# A nanobody against a bacterial toxin

The nanobody covers a patch of a bacterial toxin that spans a helix near the start of the chain, several strands and the adjoining loops. Aromatic and aliphatic side chains make up much of the helical and strand surface, while the loops contribute charged residues. The structures and binding effects described here, however plausible, are computed rather than measured.

Target sequence: MDFVEARALWLDEKRLVVPLETTSEERYIMIAQLRGKCWSAVYTYRNDRLRIISVRRSRDKERHRYEDDKR

Starting nanobody: EVQLVESGGGLVKPGGSLRLSCAASGFTFSTGILFWFRQAPGKEREFVSAIWSDGETYYADSVKGRFTISRDNAKNSLYLQMNSLRAEDTAVYYCVTDVRIDGRDGRYWGQGTLVTVSS

Folding the sequences together gives this model.
């Protein structure tokens, strides 16, 4: 999945964001659905603008956390 | 505190046009990812349109070619131009932002503005 396509994950109204513990820069993992599949995107902010670092299929624990979140 | 206040909703006939506005405050507007979502009576909320800080836009297939999202960073305002309106566009429309505040990422919602498309 390229980073332009990855921005479509933000369209998910039910996305779940979890801050990641890091030593040098704030990072977040977002768990979201796109076209029936669950994806985990790592991102940060540079100059207060969102920058996507990586996107992958969600691990089972991440998918279950997303599915259990009732927002 | 983040505030998003929608306006411009109302009653319009099919084929008509409306322009929605959203006045934003309490965050750095120019860096926010901005969205319109809507909720029709008895239905779940659905994505309508998004605009990223670099100006890239997204549209739900159901509104593509009819709706245009725009932002004016100087006025801290988000807009949705709705043309060729249909009965199925009847919904409460919400202005939404994803923005980092005090080192935390968050999604913030306005109160909504009602659009009714009816003969």
């Amino acid at each position: 999945m390229d980073f332009v396509e990855a921005r479509a994950l933000w369209l998910d109204e039910k996305r779940l964001v979890v801050p990641l513990e890091t030593t040098s820069e704030e990072r977040y993992i977002m768990i979201a659905q796109l076209r029936g599949k669950c994806w985990s995107a790592v991102y940060t902010y540079r100059n207060d603008r969102l920058r996507i670092i990586s996107v992958r299929r969600s691990r089972d624990k991440e998918r279950h956390r997303y599915e259990d979140d009732k927002r | 505190e983040v505030q998003l206040v929608e306006s411009g909703g109302g009653l319009v006939k099919p084929g008509g046009s409306l322009r929605l506005s959203c006045a934003a405050s309490g965050f750095t507007f120019s860096t926010g990812i901005l969205f319109w979502f809507r909720q029709a009576p008895g239905k779940e909320r659905e994505f309508v349109s998004a605009i990223w800080s670099d100006g890239e836009t997204y549209y739900a297939d159901s509104v593509k070619g009819r709706f245009t999202i725009s932002r004016d960073n100087a006025k801290n305002s988000l807009y949705l131009q709705m043309n060729s309106l249909r009965a199925e566009d009847t919904a409460v429309y919400y202005c939404v932002t994803d923005v980092r505040i005090d080192g935390r990422d968050g999604r913030y919602w306005g109160q909504g503005t009602l659009v009714t498309v009816s003969s």

Residues are numbered sequentially along each chain, not by an antibody convention. In the starting design, the binder's CDR2 loop meets target Arg7, Trp10 and Leu11 on the helix, and CDR1 reaches target Trp10 and the stretch from Asp48 to Leu50. CDR3 covers target Arg15, Glu26, Tyr28, Tyr43 and Tyr45. Each variant is made from the best design so far, the incumbent, and is compared with it.

## CDR2 and the target helix

The first variant, Trp52→Leu with Arg100→Tyr, is predicted to be a far weaker binder than the starting design. In that design, binder Trp52 rests against target Arg7, Trp10 and Leu50, while binder Arg100 forms a salt bridge with target Glu26 and lies against Tyr45. The variant cannot be placed reliably on the target, so its contacts are unknown. Leucine offers less surface than tryptophan, and tyrosine cannot keep the salt bridge, but the effects of the two changes cannot be separated.

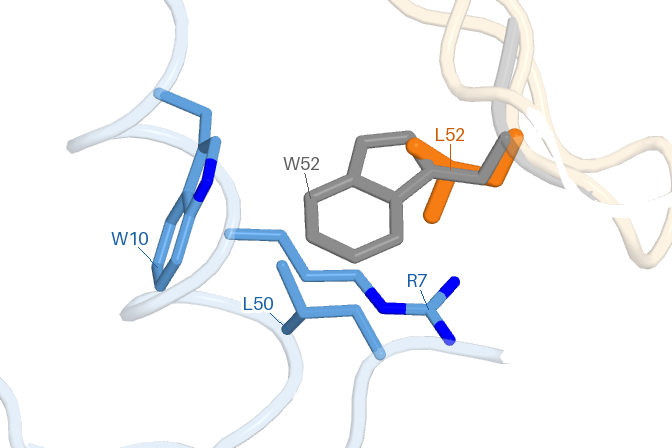
Trp52→Leu laid onto the earlier design's pose, with the old side chain in gray, the new one in orange and target Arg7, Trp10 and Leu50 in blue. Dashes in these pictures mark polar contacts in a single prediction; the description keeps to bonds found in a majority of the models.

Trp52→Phe with Ser53→Asp is a probable improvement in modelled binding. The smaller ring of binder Phe52 keeps contact with target Arg7 and Trp10 but no longer reaches Leu50. Binder Ser53 only grazes target Arg49, whereas aspartate forms a salt bridge with it. Elsewhere, binder Tyr58 loses its hydrogen bond to the backbone of target Val4. The gain could come from the new ring, the new charge pair or both, and the two changes pass into the incumbent together.

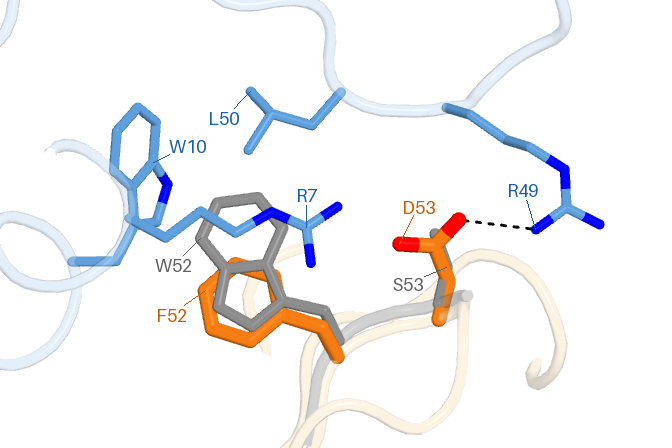
Trp52→Phe and Ser53→Asp beside target Arg7, Trp10, Arg49 and Leu50.

Tyr58→Trp with Arg107→His is predicted to impair binding severely. Binder Tyr58 lies against target Arg7 and Leu11. Binder Arg107 donates a hydrogen bond to the backbone of target Trp10 and touches Arg15, despite their like charges. No dependable arrangement emerges for the variant. Tryptophan may be too bulky beside the helix, or histidine too short to reach the target backbone.

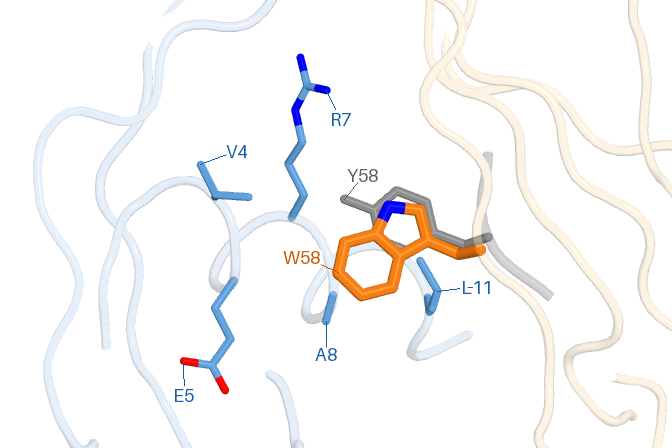
Tyr58→Trp with target Val4, Glu5, Arg7, Ala8 and Leu11.

In silico, Tyr58→Met with Gly103→Glu should lower affinity greatly, and the variant's position on the target is uncertain. Methionine removes the ring that meets target Arg7 and Leu11. Binder Gly103 hydrogen-bonds through its backbone to target Tyr28, and since glycine permits backbone angles that other residues disfavor, glutamate might distort this part of CDR3. Either change could account for the loss.

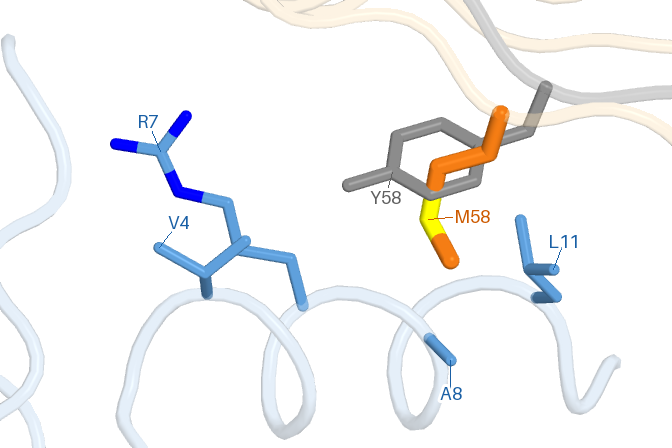
Tyr58→Met with target Val4, Arg7, Ala8 and Leu11.

The Phe52→Met variant is predicted to bind far more weakly than the incumbent. The phenyl ring sits against target Arg7 and Trp10, and with methionine in its place no convincing complex forms. Here the loss belongs to a single change. A flat, rigid ring generally suits both an arginine's guanidinium group and a tryptophan's indole, which suggests that hydrophobicity alone is not enough at this position.

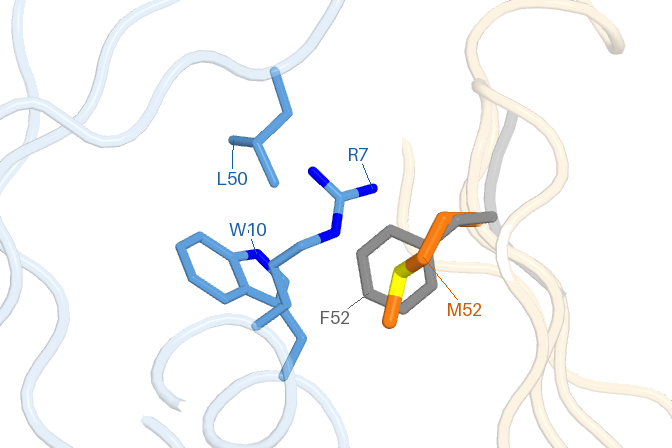
Phe52→Met facing target Arg7, Trp10 and Leu50.

## Around target Tyr45, Asp48 and Arg49

For Arg100→Val, the prediction is a probable improvement, and the change is carried forward. Valine keeps the contact with target Tyr45 and gives up the salt bridge to target Glu26. That charge pair is evidently dispensable in the model. Salt bridges often repay little of the cost of shedding water and immobilizing a long side chain, so a compact hydrophobic residue may cover the tyrosine more economically.

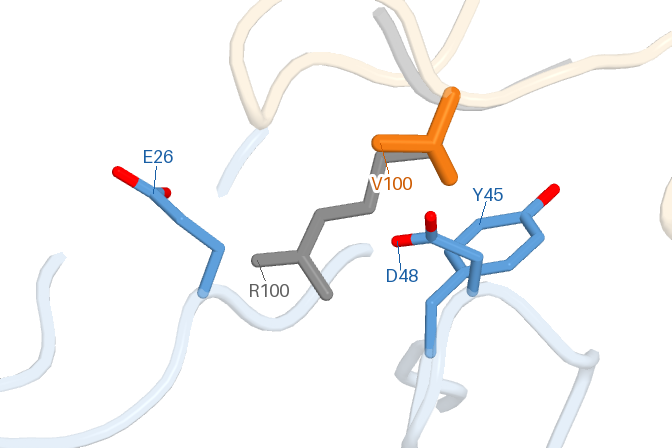
Arg100→Val near target Glu26, Tyr45 and Asp48.

Phe29→Val with Asp53→Ser probably improves modelled binding, and both changes enter the incumbent. Binder position 29 has no persistent contact with the target in either form. The restored Ser53 exchanges the salt bridge with target Arg49 for a hydrogen bond to the backbone of target Asp48.

Other contacts shift as well. Binder Ile33 moves from target Leu50 to Trp10, binder Phe52 gains target Leu50, and binder Arg107 gains a hydrogen bond to the backbone of target Asp12. Binder Thr31 loses target Arg49, and binder Asp105 loses a backbone hydrogen bond to target Tyr28. This pattern suggests a small reseating of the loops, which neither change can claim alone. It also shows that the design can do without the salt bridge from position 53.

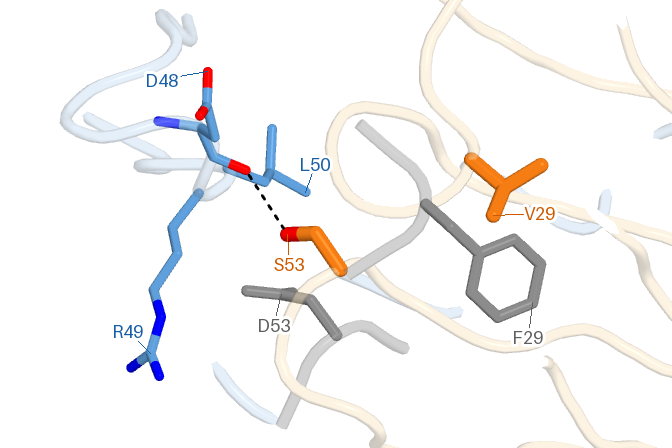
Asp53→Ser and Phe29→Val, shown with target Asp48, Arg49 and Leu50.

By computation, Thr31→His with Tyr58→Leu should reduce affinity sharply. In the incumbent, binder Thr31 touches target Asp48 and binder Tyr58 covers target Arg7 and Leu11, but the variant has no well-defined bound position. Histidine may crowd the target loop, or leucine may replace the tyrosine poorly. As with the earlier substitutions at position 58, the accompanying change obscures the cause.

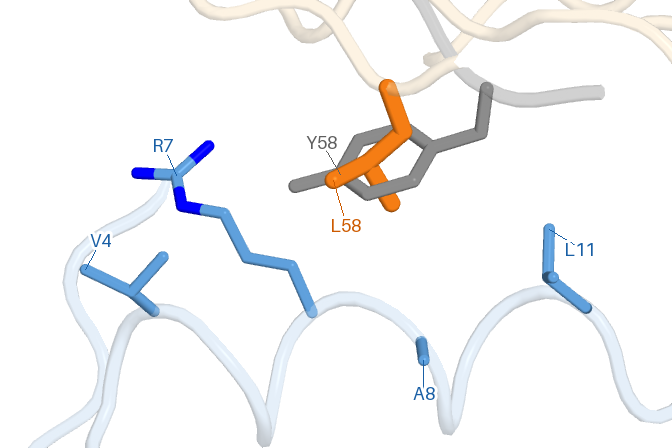
Tyr58→Leu with target Val4, Arg7, Ala8 and Leu11.

The Ser53→Lys variant is expected to be a much weaker binder than the incumbent. Lysine lies against target Tyr45 and Asp48, but the hydrogen bond to the Asp48 backbone disappears, as does the contact between binder Thr31 and that residue. No salt bridge to Asp48 forms in compensation. Since serine and aspartate both appear in improved designs, the site seems to prefer a short polar side chain, and a positive charge near target Arg49 may add to the penalty.

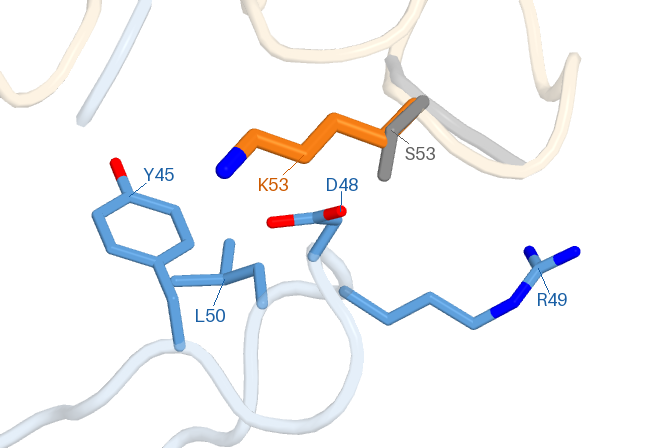
Ser53→Lys among target Tyr45, Asp48, Arg49 and Leu50.

## CDR3, target Arg15 and the tyrosine cluster

Phe52→Tyr with Arg107→Tyr is computed as a probable impairment, and a large one. Binder Phe52 sits among target Arg7, Trp10 and Leu50, where an added hydroxyl might not fit. Binder Arg107 hydrogen-bonds to the backbone of target Trp10 and Asp12, an arrangement tyrosine is unlikely to reproduce. The variant yields no trustworthy complex to distinguish these explanations. Any relief from removing the positive charge beside target Arg15 is insufficient to rescue it.

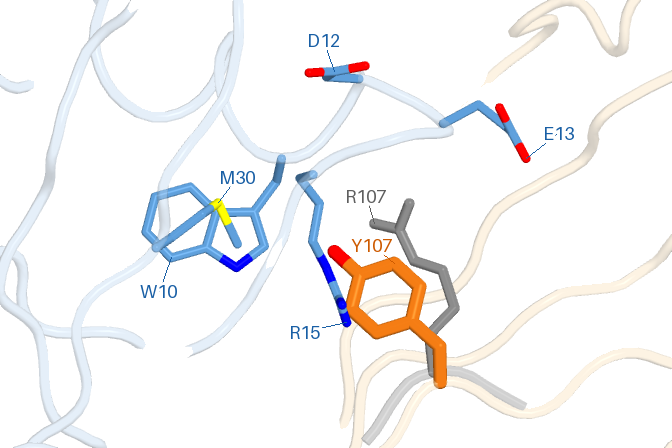
Arg107→Tyr laid onto the earlier design's pose, with target Trp10, Asp12, Glu13, Arg15 and Met30.

Asp105→Val is predicted to impair binding greatly. Binder Asp105 nestles among target Tyr28, Tyr43 and Tyr45, hydrogen-bonding to Tyr43 and Tyr45. Valine is similar in size but has no polar side-chain atoms, and the variant finds no secure placement. The loss of hydrogen bonding is the likeliest cause.

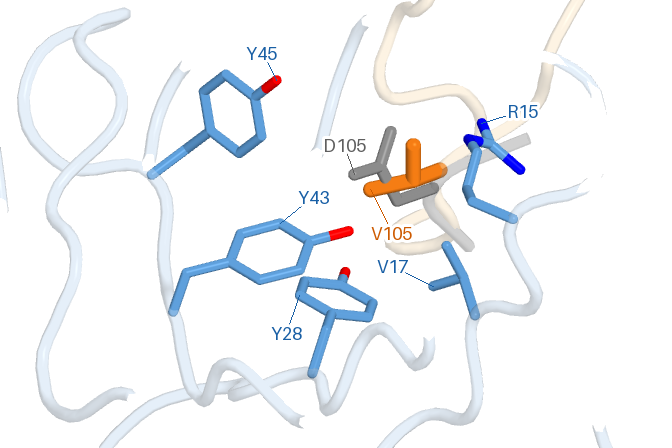
Asp105→Val with target Arg15, Val17, Tyr28, Tyr43 and Tyr45.

In silico, Asp105→Tyr should also lower affinity by a wide margin, and its contacts remain unresolved. Tyrosine can form hydrogen bonds, but its hydroxyl lies much farther from the backbone than the aspartate's carboxylate. The target's tyrosine cluster appears to need a compact acceptor more than another ring.

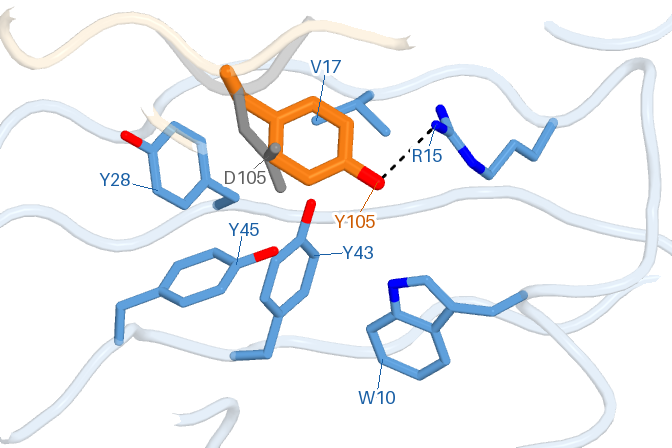
Asp105→Tyr with target Trp10, Arg15, Val17, Tyr28, Tyr43 and Tyr45.

The variant combining Asp54→Trp and Asp105→Lys is modelled as a far weaker binder than the incumbent, with no reliable bound structure. Binder Asp54 forms a salt bridge with target Arg7 and touches Arg49, and tryptophan replaces its charge with bulk. Lysine at position 105 offers the target tyrosines a long, positive donor in place of a short, negative acceptor. The preceding variants suggest that losing Asp105 could suffice, so this one says little about position 54.

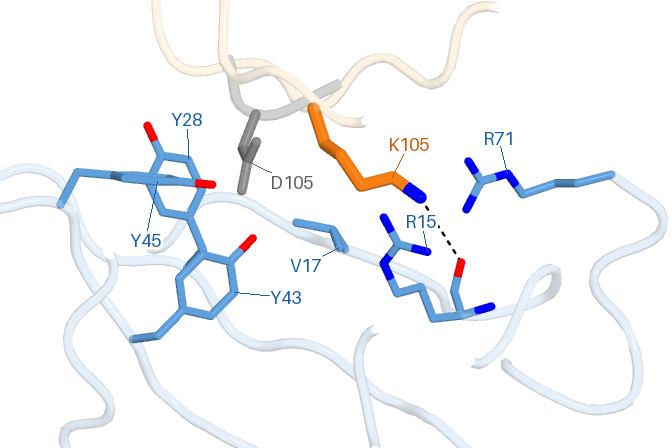
Asp105→Lys with target Arg15, Val17, Tyr28, Tyr43, Tyr45 and Arg71.

## The surroundings of target Arg7

Tyr58→Arg is a probable improvement in predicted binding and joins the incumbent. Arginine keeps the contact with target Leu11, gives up that with Arg7 and hydrogen-bonds to the backbone of Val4, as tyrosine does in the starting design. Its aliphatic stem plausibly serves the leucine while its polar tip reaches the backbone. Tryptophan, methionine and leucine lack this combination of flexible reach and a donor tip, although none of them is tested alone.

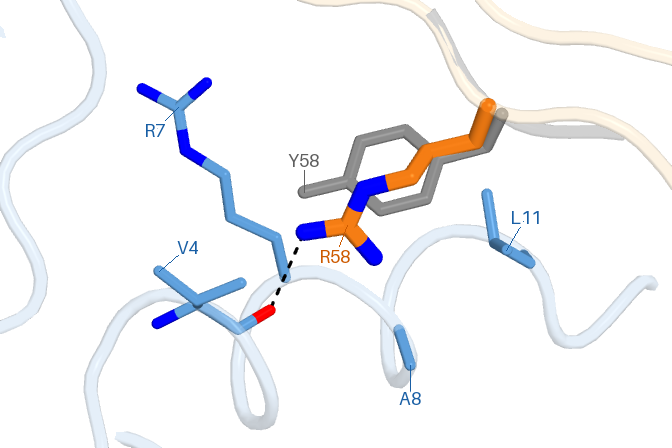
Tyr58→Arg with target Val4, Arg7, Ala8 and Leu11.

Asp54→Gln is expected to impair binding severely. The aspartate pairs with target Arg7 and lies against Arg49, whereas glutamine only brushes Arg7 and Leu50. Binder Arg58 also loses its contact with target Leu11, and a new salt bridge between binder Asp105 and target Arg15 does not make up the difference. The lost charge is a likely cause, though glutamine's extra length could contribute.

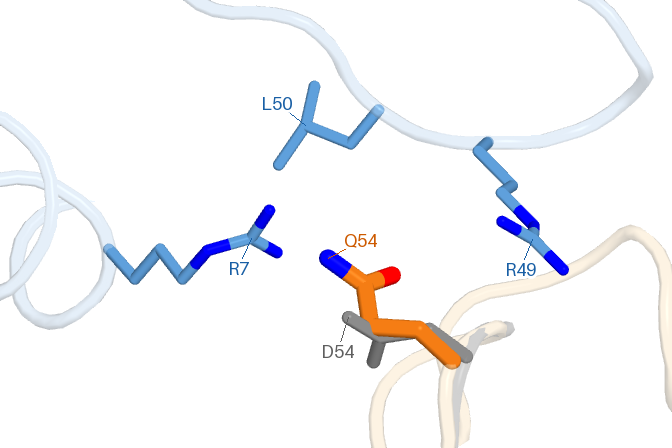
Asp54→Gln near target Arg7, Arg49 and Leu50.

In the model, Asp54→Ser should greatly lower affinity for the target. Serine cannot form the salt bridge to target Arg7, and the variant has no clear binding mode. Because a shorter neutral residue fails along with a longer one, the negative charge close to target Arg7 and Arg49 is probably what matters.

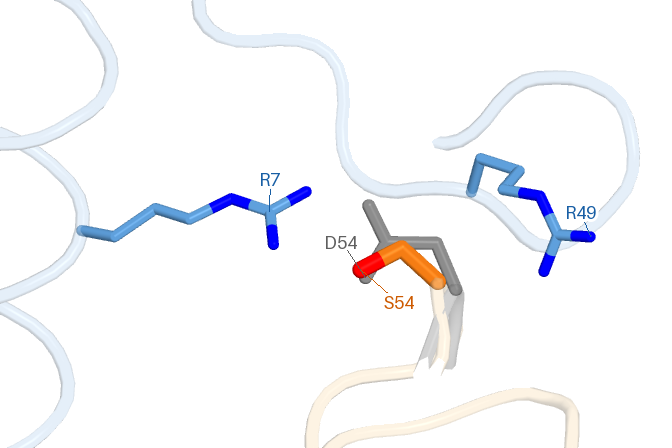
Asp54→Ser laid onto the earlier design's pose, with target Arg7 and Arg49.

## The interface as a whole

The best design carries Phe29→Val, Trp52→Phe, Tyr58→Arg and Arg100→Val, with position 53 returned to serine. It is predicted to bind far better than the starting nanobody, and its interface is modelled with confidence.

Final nanobody: EVQLVESGGGLVKPGGSLRLSCAASGFTVSTGILFWFRQAPGKEREFVSAIFSDGETRYADSVKGRFTISRDNAKNSLYLQMNSLRAEDTAVYYCVTDVVIDGRDGRYWGQGTLVTVSS

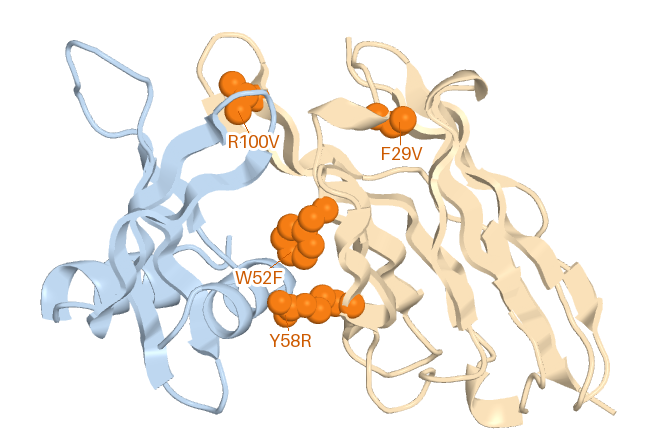
The final complex, with the target in pale blue, the binder in pale orange and the side chains that differ from the start as orange spheres.

The predictions most clearly favor aspartate at binder position 54, against target Arg7, and at position 105, against target Tyr43 and Tyr45. They also favor an aromatic ring at 52, phenylalanine in the best design, to meet target Arg7, Trp10 and Leu50. Arginine is preferred at 58 for target Leu11 and the Val4 backbone, compact valine at 100 for target Tyr45, and a short polar residue at 53.

The case for binder Val29, Thr31, Gly103 and Arg107 is weaker, since each position is varied only alongside another, but keeping them is the cautious choice. Other contacts are untested, among them binder Ile33 and Phe35 with target Trp10, binder Glu56 with target Arg7, binder Asp98 with target Arg15, and the binder framework with target Leu11 and Glu13. The changes that the predictions most directly warn against are methionine at 52, lysine at 53, a neutral residue at 54, and an aliphatic or aromatic residue at 105.